The target was the ribonuclease P protein component from Syntrophomonadaceae.

Target sequence: MLNRMFRISKSKDYQHTYRNGLKIPGKYLIAYISANGMGKNRFGVVASKKVGNAVKRNKAKRRLRAIARESQGKLSQGHDIVMIARQSMVGADYNRIEKDFYTVMKKARLC

Starting minibinder sequence: MSQREELLAITQKLLSLLKQGKDQEGTINTLVAAGERMDDKYDDLVMDIVNEYYIFHDGGEAYKAALQSVYEDVIKKLQ

Modelled complex:
């Protein structure tokens, strides 16, 4: 589980990242990324109602949180990273989602 | 007026604007500013609205339905 200090918890910070951040779409997720000035990465995970019911959305969020947790130490620091589950993520293999995440992070120059 | 009533009123305005096909950005800004002043217990509700508003903002029917569903869920929780 991501610690509270590694989690984006305020709507203002989400809004800032959507409006000012770099948007990088992947196959299974979209990332919005902005510099935060904190010397560490913070993560937000989002699953729209378009993804499916509450069970599907919660599963998508758990998988994205797991990927974010395992990425610690592998990414450049100092960014707020909002990860949005795409509908294509439902039913997809975890390893393919993880590979897509690192492809997106590489495009953002975080790794 | 209570924080609950304020949040309810803002969300009802958002729903009305959505149904009219009118721009919601100004009212979203009002919501975010209000959430900064409100008790932390409202944070998840405010974030649900803000996140759904901004993600997949393509004006399509699926987007509008998802956004309307979030507004209605929040209204119900606040009533």

Nothing was tested at the bench, so every structure and every change in binding is a model's prediction.

## Variant 1: Glu52 to Ile

The binder's Glu52 hydrogen-bonded to the target's Ser48 and Lys49 backbone. With Glu52 to Ile, the predicted association seemed to deteriorate sharply. Ile52 made no lasting contact, probably because a hydrocarbon side chain cannot accept those bonds. The starting design remained the running best.

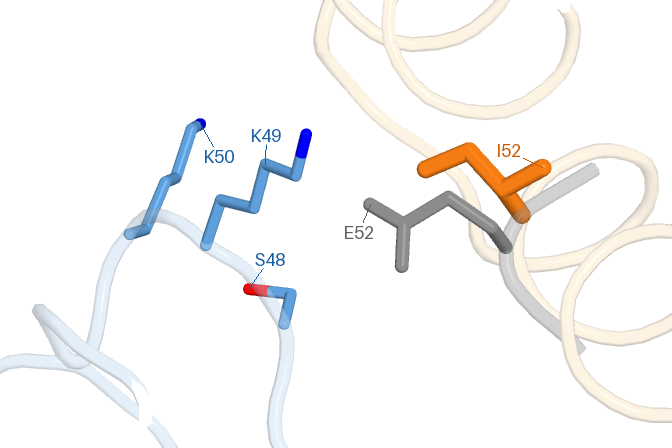
Glu52 to Ile beside target Ser48, Lys49 and Lys50, with the old side chain gray, the new one orange and target residues blue. These views use one predicted model apiece and draw its polar contacts as dashes; some don't hold up in repeat predictions, and the text doesn't count them.

## Variant 2: Met47 to Gln

Met47 lay against target Ser9, Lys10, Ser11 and Tyr14. Applied to this binder, Met47 to Gln was predicted to be neutral for binding. Gln47 still touched Ser11 and Tyr14 and added hydrogen bonds involving backbone atoms at Ser9 and Ser11, perhaps offsetting lost hydrophobic contact. It was not kept.

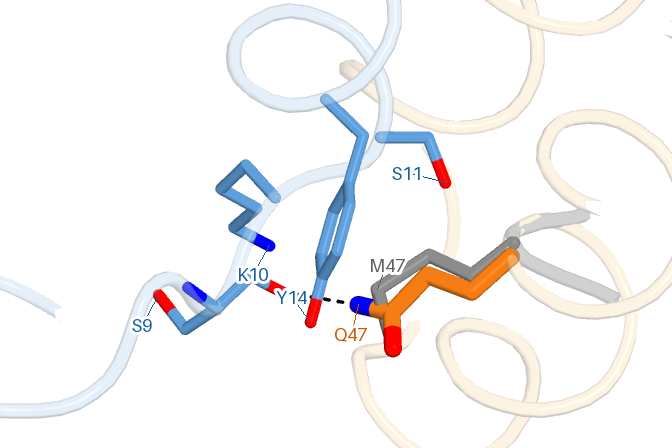
Met47 to Gln with target Ser9, Lys10, Ser11 and Tyr14.

## Variant 3: Tyr63 to Arg

Tyr63 only grazed the target's Lys50. Tyr63 to Arg probably left the binder binding less tightly, by the model's estimate, and was dropped. Arg63 found no steady partner, and binder Phe56 lost target Ile30 and Ile84. A positive charge may be unwelcome near the target's lysines.

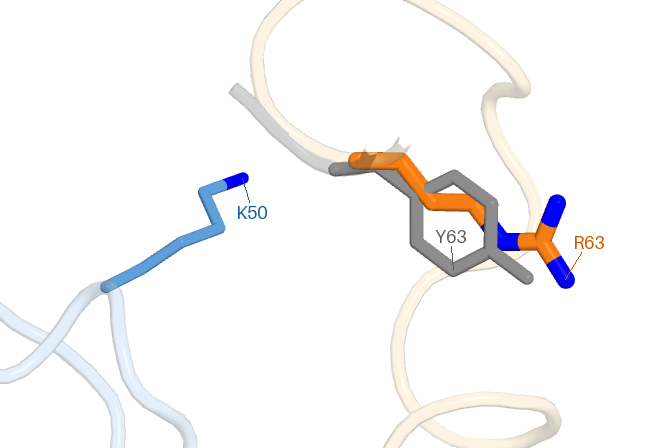
Tyr63 to Arg near target Lys50.

## Variant 4: Glu52 to Asp, Ala62 to Val

Glu52 held the target's Ser48 and Lys49, while Ala62 brushed its Lys50. After both mutations, the binder was predicted to bind more loosely, and neither was kept. Asp52 scarcely reached Ser48, and Val62 had no stable contact. Aspartate may be too short despite keeping the charge, though Val62 could share the blame.

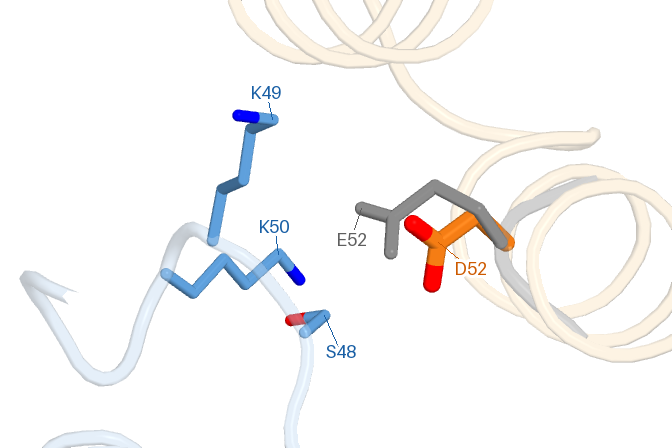
Glu52 to Asp with target Ser48, Lys49 and Lys50.

## Variant 5: Val46 to Tyr, Tyr54 to Ser

The binder's Val46 skimmed target Ser11. Its Tyr54 rested against target Gln15, Tyr18 and Arg19, hydrogen-bonding to Gln15. With both mutations in place, the modelled binder appeared to underperform the running best by far. It could not be placed reliably on the target. Added bulk at 46, the lost ring at 54, or both could have been responsible.

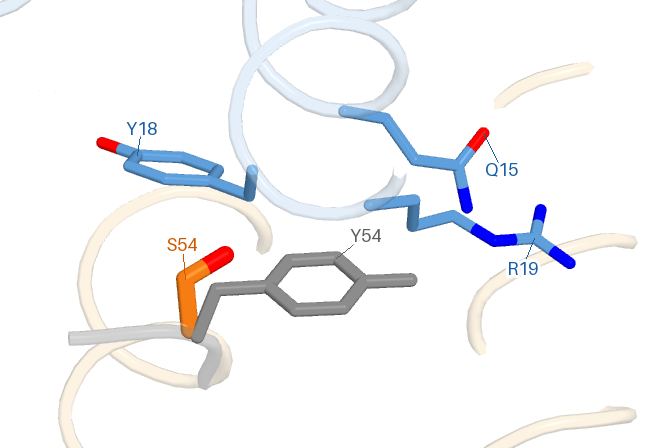
Tyr54 to Ser, overlaid on the earlier pose, with target Gln15, Tyr18 and Arg19.

## Variant 6: Val46 to Trp

The binder's Val46, lightly touching target Ser11, was next changed alone. With Val46 to Trp, predicted binding went far down, and the variant was discarded. Trp46 met target Ser9, but the binder shifted and its Asp40, Asp43 and Met47 lost target Lys10. There was probably too little room for a large ring.

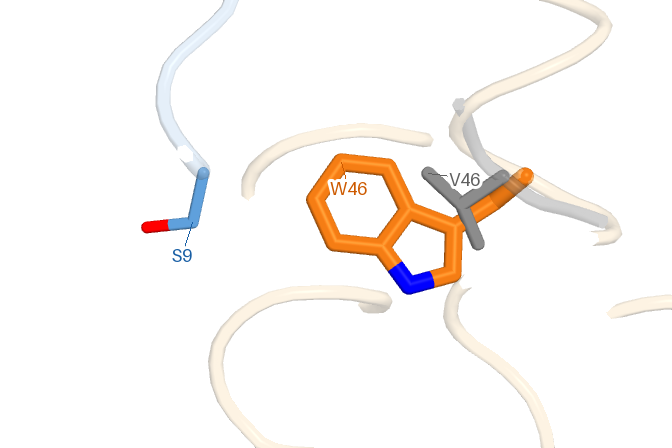
Val46 to Trp near target Ser9, with the old binder overlaid on the new pose.

## Variant 7: Val32 to Phe

Val32 sat against the target's Lys12 and Gln15. With Val32 to Phe, the computed association seemed to deteriorate greatly, so valine stayed. Phe32 touched Ser11 and Gln15, while binder Met47 lost target Ser9 and Lys10. The ring may have crowded a closely fitted spot.

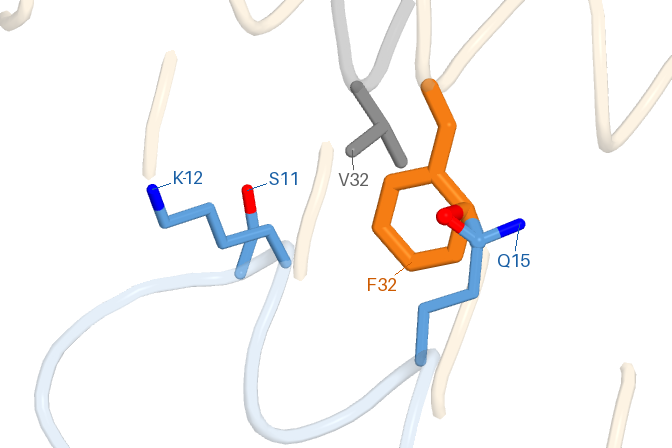
Val32 to Phe with target Ser11, Lys12 and Gln15.

## Variant 8: Asn51 to Leu, Val70 to Gly

Asn51 nestled among target Tyr14, Tyr18 and Val46, hydrogen-bonding to Tyr18, and Val70 touched target Lys49. Applied together, the mutations were predicted to be highly detrimental and were rejected. No dependable bound arrangement emerged. Leucine cannot make asparagine's hydrogen bond and glycine tends to weaken helices, so either might have contributed.

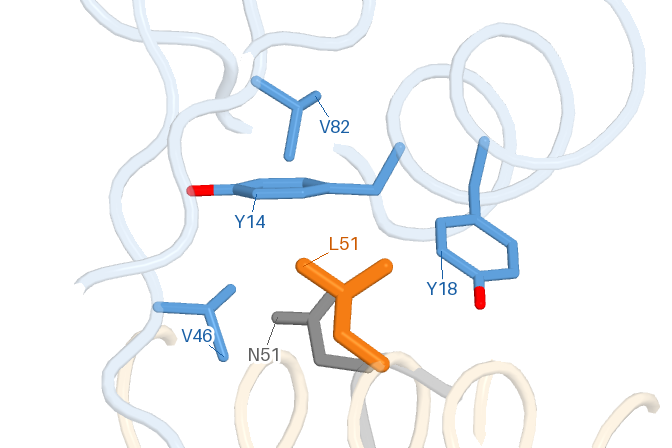
Asn51 to Leu with target Tyr14, Tyr18, Val46 and Val82.

## Variant 9: Glu52 to Arg

Glu52 was still the hydrogen-bond partner of target Ser48 and Lys49. According to the model, Glu52 to Arg probably left the binder binding far less tightly. Arg52 formed no persistent contact. Along with the Ile and Asp variants, this suggested that the site needed both glutamate's acidic group and its reach, and Glu52 stayed.

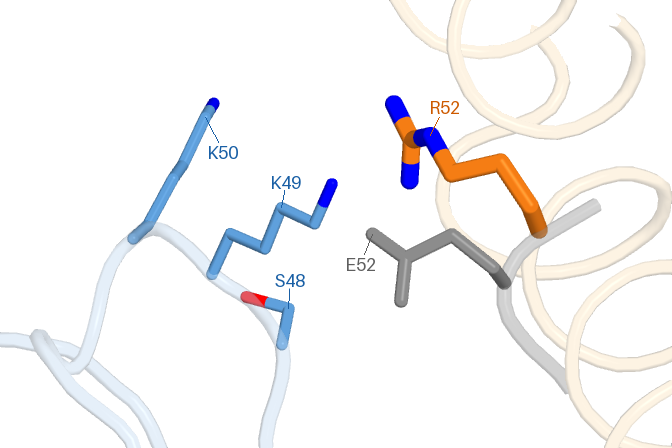
Glu52 to Arg with target Ser48, Lys49 and Lys50.

## Variant 10: Ile28 to Gln, Phe56 to His

Ile28 lightly touched target Gln15, and Phe56 leaned on target Ile30, Ser48, Lys50 and Ile84. After these mutations, the binder was expected to bind more loosely, and both were set aside. Gln28 remained peripheral. His56 hydrogen-bonded to Ser48 and kept Lys50 but lost both isoleucines. That lost hydrophobic contact was a plausible cause, although neither mutation was tried alone.

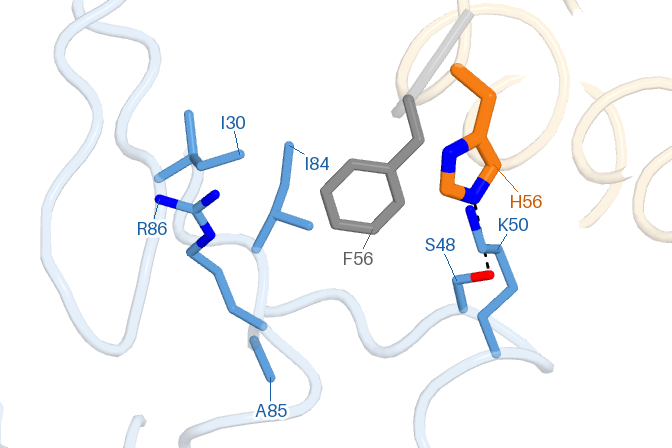
Phe56 to His with target Ile30, Ser48, Lys50 and Ile84.

## Variant 11: Ala66 to Asp

Ala66 made only glancing contact with target Ser48, Lys49 and Lys50. With Ala66 to Asp in place, the binder appeared in the prediction to outbind the running best, and replaced it. Asp66 touched both lysines, forming a salt bridge to Lys50 and a hydrogen bond to its backbone. Binder Ala62 and Tyr63 also engaged Lys50. Matching this positive loop with an acid apparently outweighed losing the salt bridges from binder Asp40 and Asp43 to target Lys10.

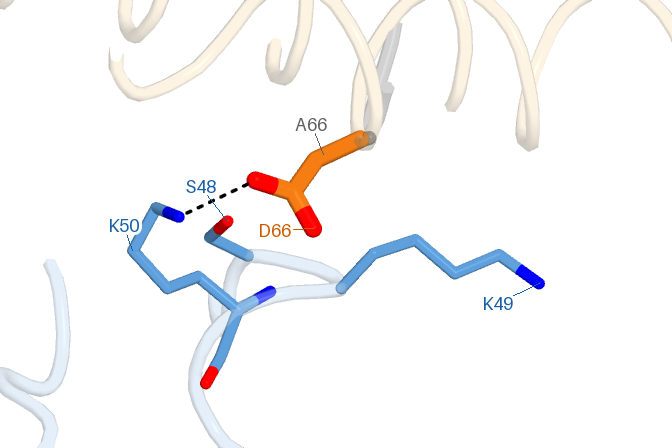
Ala66 to Asp with target Ser48, Lys49 and Lys50.

## Variant 12: Met47 to Ile, His57 to Lys

In the Asp66 design, Met47 touched target Ser11 and Tyr14, while His57 had no regular partner. With both mutations, predicted binding went up, and the variant became the running best. Ile47 kept those contacts and added target Lys10, while binder Val46 and Val50 gained target Ser11 and Gln15, respectively. Lys57 made no steady contact. A snugger fit around Ile47 was plausible, but neither mutation could be credited separately.

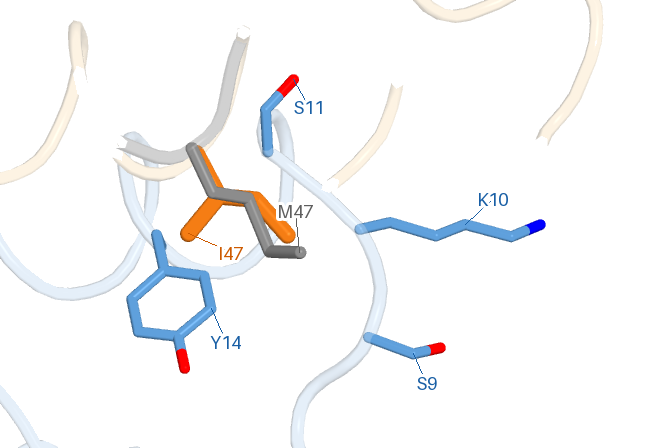
Met47 to Ile with target Ser9, Lys10, Ser11 and Tyr14.

## Variant 13: Glu36 to Ala

Glu36 formed a salt bridge with the target's Lys12. With Glu36 to Ala, the predicted association seemed to hold. Ala36 lost the contact, suggesting that this charge pair added little, as often happens where water competes. The running best was unchanged.

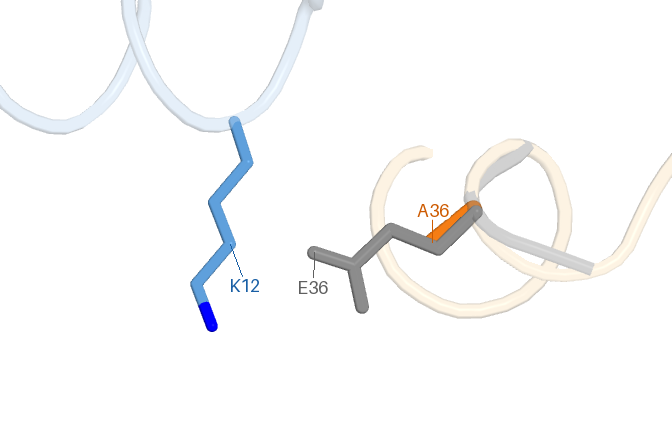
Glu36 to Ala near target Lys12.

## Variant 14: Ile47 to Glu, Asn51 to Phe

Ile47 contacted target Lys10, Ser11 and Tyr14, and Asn51 sat among target Tyr14, Tyr18 and Val46. Applied to this binder, the pair was predicted to be severely detrimental and was abandoned. The model found no trustworthy placement. A partly buried charge at 47 or an oversized, nonpolar ring at 51 could each have disrupted the fit.

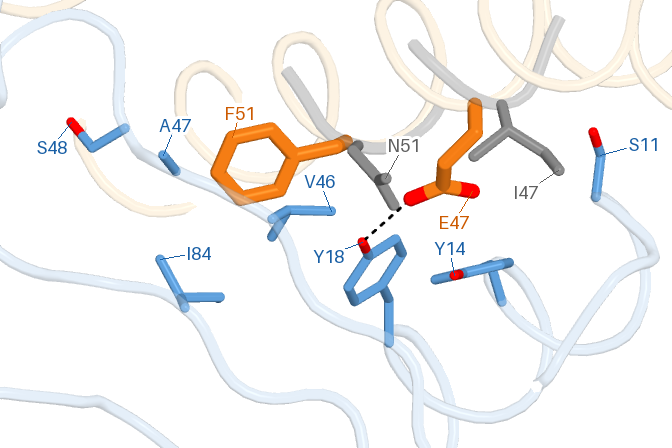
Ile47 to Glu and Asn51 to Phe with target Ser11, Tyr14, Tyr18, Val46, Ser48 and Ile84.

## Variant 15: Val50 to Ser

Val50 pressed against the target's Gln15 and Tyr18. Val50 to Ser probably left the modelled binder binding much less tightly, so it was not adopted. Ser50 hydrogen-bonded to target Ser11 and, through backbone, to Gln15, but binder Asn29 and Tyr54 lost their own bonds to Gln15. The new polar contacts apparently could not replace valine's nonpolar bulk.

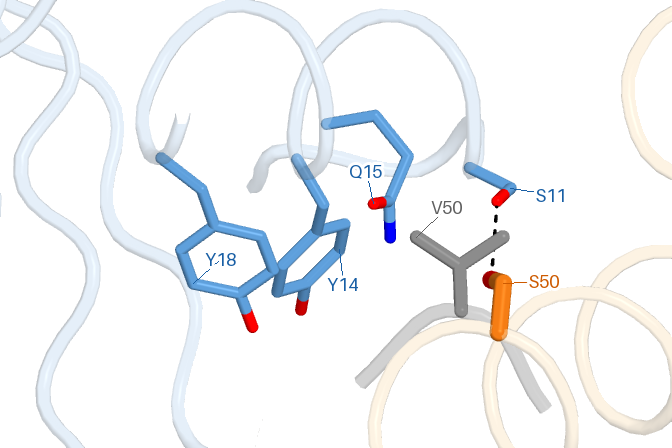
Val50 to Ser with target Ser11, Tyr14, Gln15 and Tyr18.

## Variant 16: Glu25 to Ala

Glu25 made a salt bridge with the target's Arg19. After Glu25 to Ala, the binder was predicted to bind about as before. Ala25 had no lasting contact, so this bridge also looked dispensable. The running best retained Glu25.

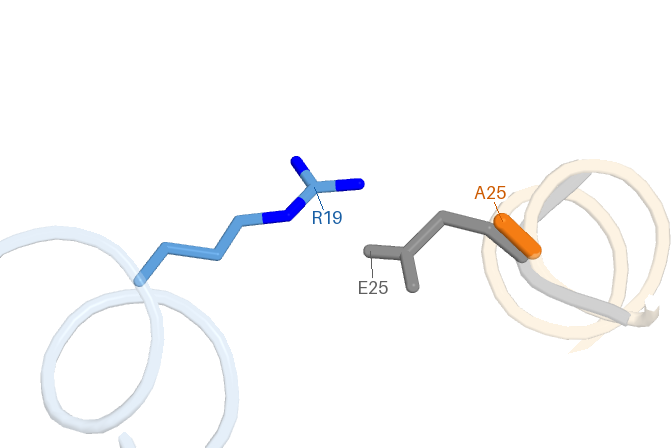
Glu25 to Ala near target Arg19.

## Variant 17: Asn51 to Leu

Asn51, lying against target Tyr14 and Val46 and hydrogen-bonded to Tyr18, was now mutated alone. With Asn51 to Leu in place, the computed binder appeared to fall far short of the running best. Leu51 kept Tyr14 and Val46 but lost Tyr18, and binder Glu52 let go of target Ser48 and Lys49. Asparagine probably both anchored Tyr18 and helped position its neighbor, consistent with the two paired variants that replaced it.

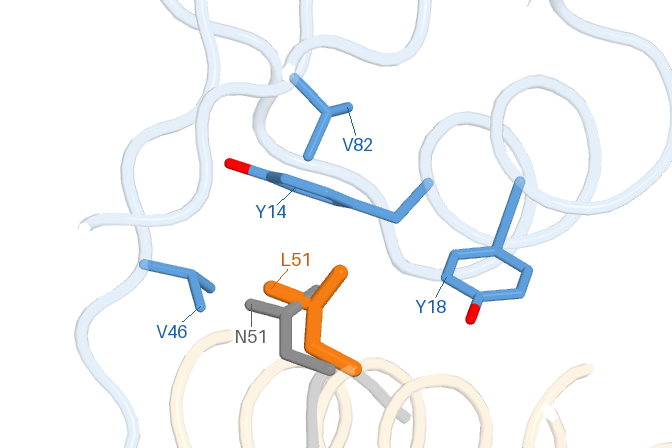
Asn51 to Leu with target Tyr14, Tyr18, Val46 and Val82.

## The final design and the target's preferences

The best design overall was variant 12, carrying Met47 to Ile, His57 to Lys and Ala66 to Asp. It was predicted to bind far better than the starting design, with a confidently modelled interface.

Final sequence: MSQREELLAITQKLLSLLKQGKDQEGTINTLVAAGERMDDKYDDLVIDIVNEYYIFKDGGEAYKADLQSVYEDVIKKLQ

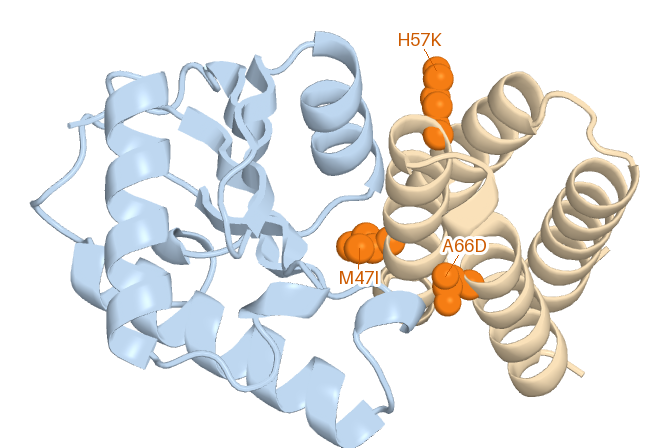
The final complex, with the target pale blue, the binder pale orange and the side chains changed from the start as orange spheres.

Against the target surface from Ser11 to Arg19, the predictions favored compact nonpolar side chains at binder positions 32, 46 and 50, and a small hydrogen-bonding asparagine at 51 facing Tyr18. Position 47 accepted Met, Gln or Ile. The aromatic binder residues Tyr54 and Phe56 looked worth keeping, the latter for its contact with target Ile84, though both were changed only in pairs.

At the target's loop from Ser48 to Lys50, the predictions favored acids that reached the backbone, namely the binder's Glu52 and Asp66. Salt bridges to target Lys10, Lys12 and Arg19 seemed to matter less. The predictions argued against large rings at binder positions 32 and 46, serine at 50, a hydrophobic replacement at 51, any tested substitute for Glu52, and arginine facing the lysine-rich loop.